User: The target is ribose-5-phosphate isomerase B, an enzyme of the pentose phosphate pathway. What site does this 71-residue minibinder cover?

Target: MEIKTIGFASDHAGFALKNTLLNYMVAKGYVCHDFGTYSEESCDYPDYAHLLARAVEGAQVDRGIALCGTGNGIAMALNKHQGIRAAISWNEEMARLVRAHNDANILVLPARFITSDEAKTMVDIFFSTSFDGGRHQRRIDKIPEPF

Starting binder: LLSSKEYARLIIGFIQYHFEVFKAGKMSAKDMFVVLDQNVAQAEQIMDKKSVKKVKKEAKKLRKEAEKLSQ

Computed backbone of the complex, before any changes:
């Protein structure tokens, strides 16, 4: 599937890096949608996580990028949605593997712990790496709780 | 790459989607206005003048409706 649209979400800790990455991806030809936050004022990451998750799940955007201080909180909120596989990446190899092995549809970045150059590299890898399928497909199919 | 017409359609869809979120009470009018301004700015960065006019027209319409509903 050709990826054309990207949704973004962050709390205040991820706000500046979110804007840097949004502008970077627009310059690369993606259409980007910012689901918040919209300032550096202290805020609650679930308010924005749920908007992004619904948009990715509903195909309003093709992929998501989400940020908070460590990435953990926003990832937890995103992953409450059955159609979301939000995965934290700290480096290039993690960014590749979250796609290749886990078919992540949202990349989560720990804004307090990476530079903007590191973030741009991970985003580029995330958007250029295909899912491997095979045994990995069987495993990810078990992530949603069966009923 | 998408044409300016295709980009405009996607951005108009984004602001219309966010307007539905606003109407549902899931975002503030202040944040809705930020979304409108950011999407107009993205349009000005990537589209021709004709397509930017279409985005601005829709953003102005939705801003007026959001202001009315916030009363």
């Amino acid at each position: 599937m050709e990826i054309k649209t990207i949704g973004f979400a962050s709390d205040h800790a991820g706000f500046a890096l979110k804007n840097t990455l949004l502008n970077y991806m627009v310059a690369k030809g993606y259409v980007c949608h910012d689901f918040g936050t919209y300032s550096e004022e202290s805020c609650d990451y679930p308010d924005y996580a749920h908007l992004l998750a619904r948009a990715v799940e509903g195909a309003q955007v093709d992929r998501g990028i989400a940020l908070c201080g460590t990435g953990n909180g926003i990832a937890m909120a995103l992953n409450k949605h059955q159609g979301i596989r939000a995965a934290i990446s700290w480096n290039e190899e993690m960014a590749r593997l979250v796609r290749a092995h886990n078919d992540a549809n949202i990349l989560v970045l720990p804004a307090r712990f990476i530079t903007s150059d590191e973030a741009k590299t991970m985003v580029d890898i995330f958007f250029s790496t295909s899912f491997d399928g095979g045994r990995h497909q069987r495993r990810i199919d078990k992530i949603p709780e069966p009923f | 790459l998408l044409s300016s017409k295709e980009y405009a359609r996607l951005i108009i869809g984004f602001i219309q989607y966010h307007f539905e979120v606003f109407k549902a009470g899931k975002m503030s009018a202040k944040d809705m206005f930020v979304v409108l301004d950011q999407n107009v700015a993205q349009a000005e960065q990537i589209m021709d003048k004709k397509s930017v006019k279409k985005v601005k027209k829709e953003a102005k319409k939705l801003r007026k409706e959001a202001e009315k509903l916030s009363q």

Advisor: Its first two helices lie against target strand residues, including T5 and V31 to D34, and the neighbouring loop residues F35 and Y38. All structures and effects on binding described here come from prediction, not laboratory tests. Each mutant is compared with the template, the best design so far.

User: Is the V35I mutant predicted to bind more strongly?

Advisor: No, it is predicted to bind far more weakly. Binder V35, on helix 2, rests against target Y38, whereas the isoleucine mutant cannot be placed reliably. There may be little room for an extra methyl group.

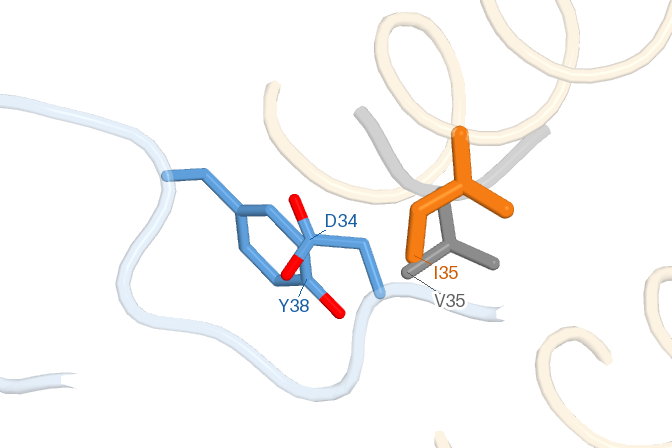
V35I is shown near target D34 and Y38, with the old side chain gray, the new one orange and target residues blue. Only one of the repeated predictions is pictured each time, with dashes for its possible hydrogen bonds; only those that persist from model to model count as bonds in the text.

User: Does V34Q weaken the interaction?

Advisor: Yes, it weakens the modelled interaction. Binder V34, on helix 2, also meets target Y38. Glutamine keeps that contact and adds a hydrogen bond to the Y38 backbone, which perhaps fails to repay the cost of confining a flexible, polar side chain.

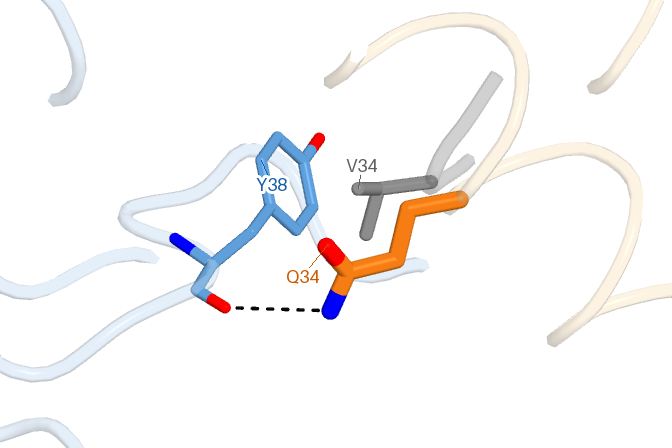
V34Q is shown beside target Y38.

User: What's the verdict on D31W?

Advisor: Unfavourable, with much weaker predicted binding. Binder D31, on helix 2, lies against target Y38. With tryptophan, no dependable binding arrangement emerges, possibly because of its bulk or the lost negative charge.

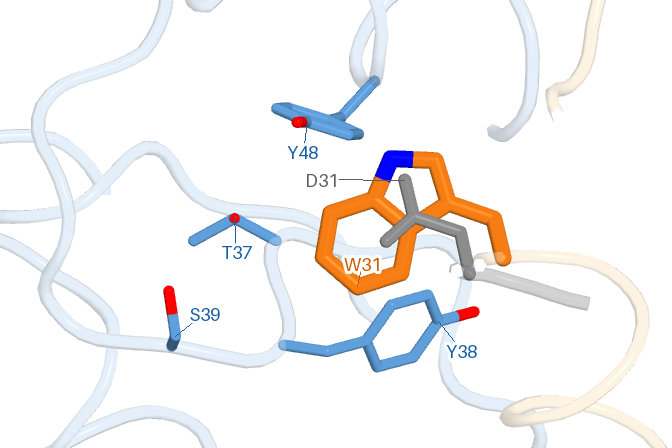
D31W is shown with target T37, Y38, S39 and Y48.

User: Does F14S weaken or strengthen the binder's grip?

Advisor: It weakens the predicted grip. Binder F14, on helix 1, spans target T5, V31, H33 and V61. Small, polar serine probably cannot replace that broad contact, and the mutant's position is uncertain.

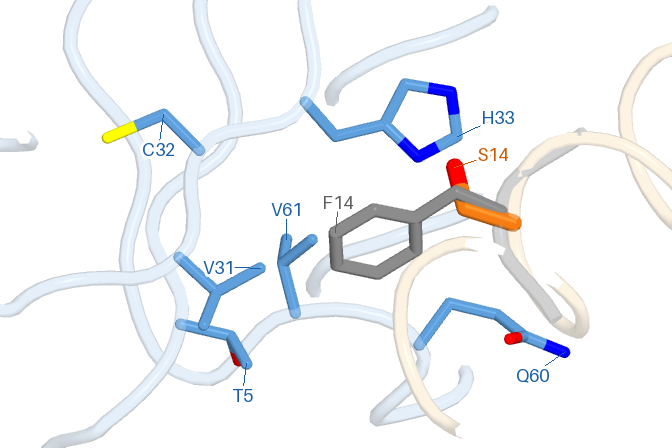
The F14S mutant is laid onto the template's pose, near target T5, V31, H33 and V61.

User: How does L10F compare with the template in affinity?

Advisor: Its predicted affinity falls far short. Binder L10, on helix 1, sits against target T5 and V31. The ring may fit poorly in this particular template, but the modelled complex is too uncertain to show why.

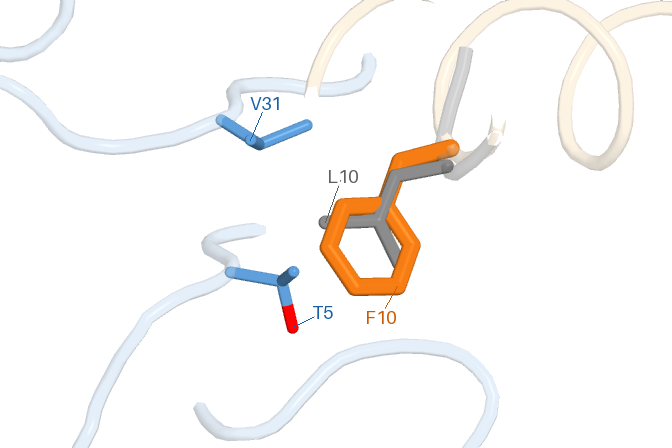
L10F is shown with target T5 and V31.

User: Is Q38H predicted to bind more strongly?

Advisor: No, weaker binding is expected. Binder Q38, on helix 2, hydrogen-bonds to target D34, while the histidine mutant has no reliable placement. A rigid ring may suit this spot less well than a flexible amide.

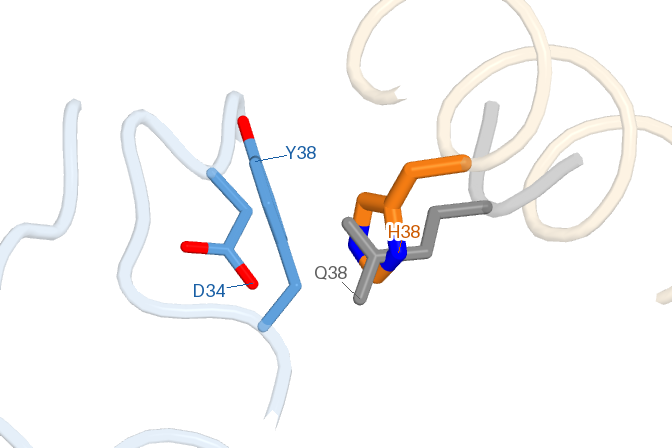
Q38H is shown with target D34 and Y38.

User: Does D31K weaken the interaction?

Advisor: Yes, the computed interaction is far weaker. Aspartate's contact with target Y38 again gives way to an uncertain complex. Lysine and tryptophan are both larger and both remove the negative charge, so either size or charge could matter.

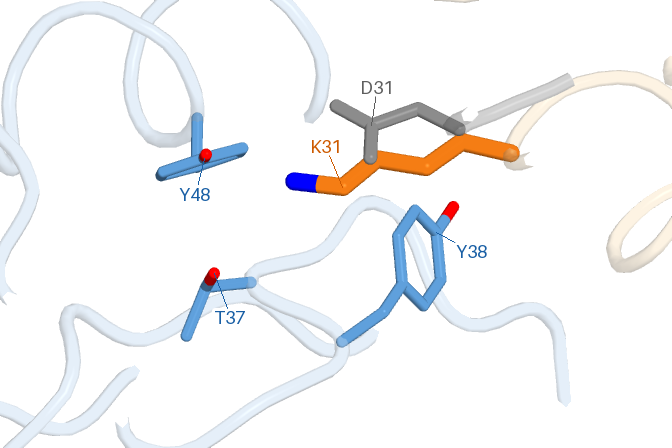
D31K is shown with target T37, Y38 and Y48.

User: What's the verdict on F14V?

Advisor: Unfavourable, with weaker predicted binding and no well-defined docking. Valine is hydrophobic but lacks the ring's reach across target T5, V31, H33 and V61. Together with F14S, this suggests that the position needs a large surface.

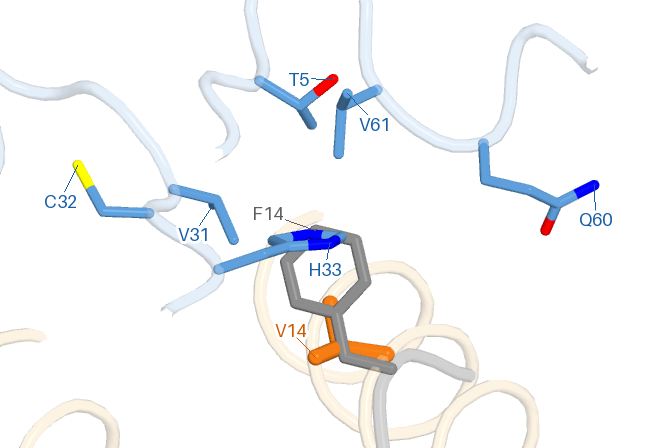
F14V is shown near target T5, V31, H33 and V61.

User: Does H18M weaken or strengthen the grip?

Advisor: It greatly strengthens the predicted grip, and this mutant becomes the template. Binder H18, on helix 1, touches target F35 and hydrogen-bonds to target Y38. Methionine keeps only the F35 contact, and the bond between binder Q38 and target D34 also disappears. The contacts alone don't explain the gain, though a flexible, nonpolar side chain may suit the F35 ring better and costs less to remove from water.

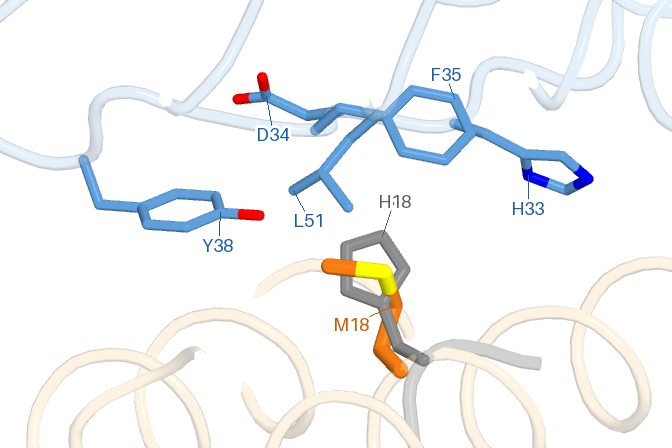
H18M is shown with target H33, D34, F35, Y38 and L51.

User: How does L10F compare with this new template?

Advisor: It matches it closely in predicted affinity. Binder L10 here touches only target V31, while phenylalanine reaches target K4, T5 and V31 for no net gain. The same mutation scores far worse without H18M, so tolerance of the ring appears to depend on the surrounding interface. Leucine stays.

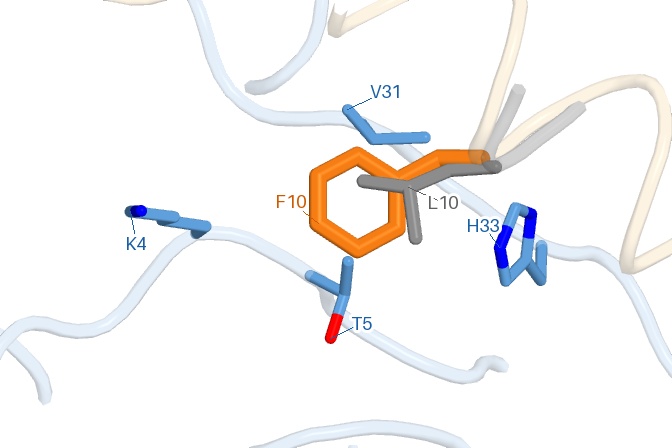
L10F is shown with target K4, T5, V31 and H33.

User: Is I46L predicted to bind more strongly?

Advisor: Yes, stronger binding is predicted, making H18M/I46L the template. Binder I46, on helix 2, meets only target V26, whereas leucine also reaches target G29 and V31. Branching farther from the backbone probably lets it cover this patch better. Meanwhile, binder L10 regains target T5, and binder I11 loses target V31.

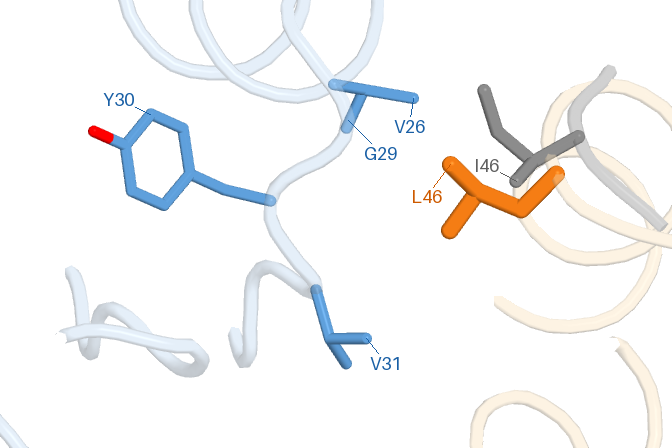
I46L is shown with target V26, G29, Y30 and V31.

User: Does L10S weaken the interaction?

Advisor: Yes, the modelled interaction weakens. Serine trades leucine's packing against target T5 and V31 for a hydrogen bond to target H33. Nonpolar coverage seems to be worth more here.

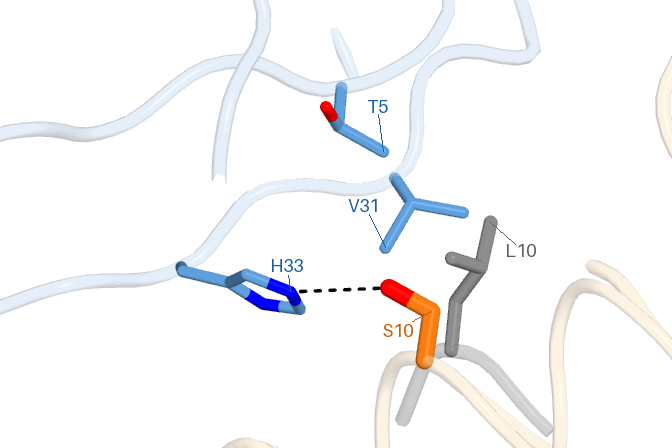
L10S is shown with target T5, V31 and H33.

User: What's the verdict on M27L?

Advisor: Neutral, with predicted binding essentially unchanged. In this binder loop, methionine and leucine each only graze target Y38, so little seems to be at stake. The template keeps methionine.

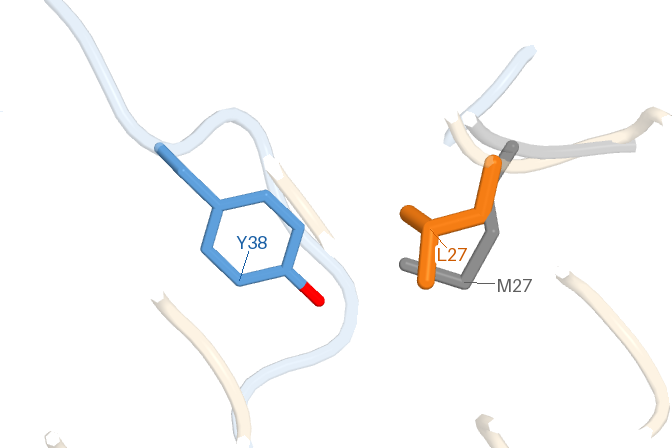
M27L is shown near target Y38.

User: Does K68R weaken or strengthen the grip?

Advisor: Neither, the computed grip is about the same. On binder helix 3, both side chains are positive and neither makes lasting contact with the target. Lysine stays.

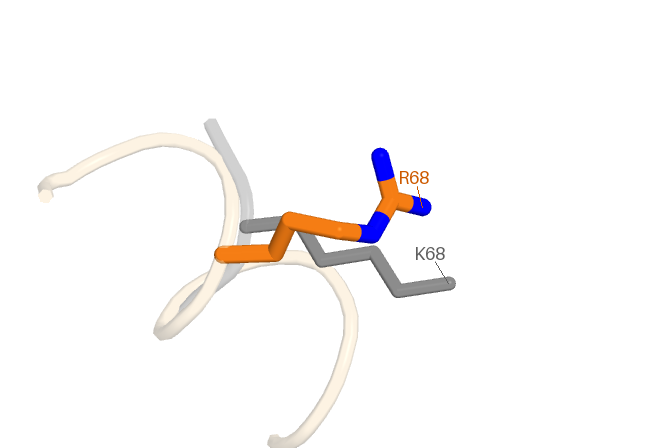
K68R is shown with no target residue close enough to draw.

User: How does Q38W compare with the template?

Advisor: It falls short in predicted affinity. Binder Q38 only brushes target D34 and Y38 in this template. Tryptophan reaches target L22, but binder Y7 loses its hydrogen bond to target G29, and binder L10 and Q42 lose target T5 and V26, respectively. Binder K26 also comes close to the similarly charged target R54. The bulky ring probably shifts the binder.

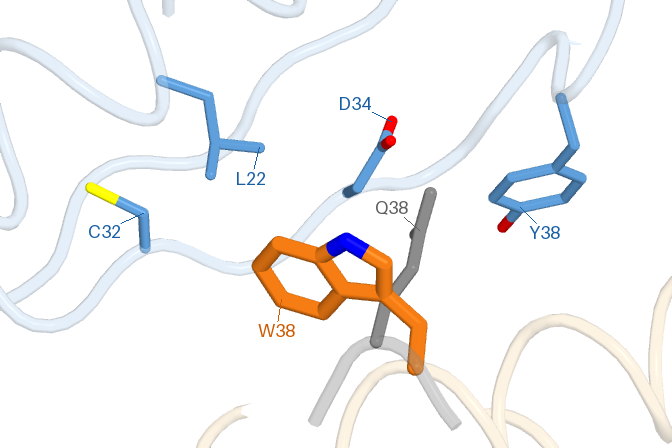
Q38W is shown with target L22, C32, D34 and Y38.

User: Is Y7N predicted to bind more strongly?

Advisor: No, its predicted binding is comparable. Binder Y7, on helix 1, contacts target V31 and hydrogen-bonds to the backbone of target G29. Asparagine keeps only the V31 contact, suggesting that the bond adds little. The template keeps tyrosine.

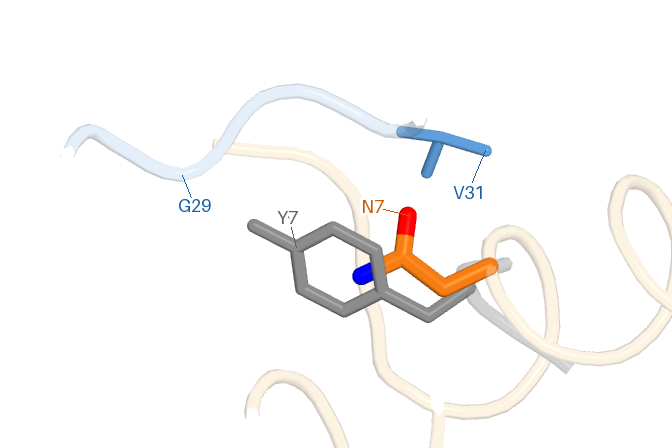
Y7N is shown with target G29 and V31.

User: Which design ranks highest overall?

Advisor: H18M/I46L, which has a confidently modelled interface and is predicted to bind far better than the start.

Its sequence: LLSSKEYARLIIGFIQYMFEVFKAGKMSAKDMFVVLDQNVAQAEQLMDKKSVKKVKKEAKKLRKEAEKLSQ

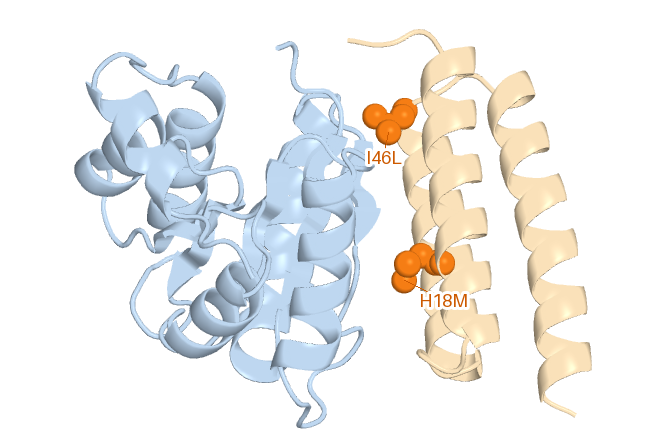
The whole complex is shown with the target pale blue, the binder pale orange and the H18M/I46L side chains as orange spheres.

User: What does this target want from a binder?

Advisor: The predictions favour well-fitted, largely nonpolar packing from two helices. On binder helix 1, that means leucine at 10 against target T5 and V31, a large ring at 14, now over target H33, D34 and F35, and methionine at 18 against target F35. On helix 2, they favour leucine at 46 across target V26, G29 and V31, with the binder's compact D31, V34 and V35 around target Y38. Binder Y17, V21 and Q42 also contact target F35, L51 and C32, respectively, though no mutant tests them.

The predictions argue against larger side chains around target Y38, rings at binder position 38, and small residues at binder positions 10 and 14. They also favour fit over added hydrogen bonds, since V34Q and L10S each gain one yet rank lower, while H18M gives up two and ranks much higher.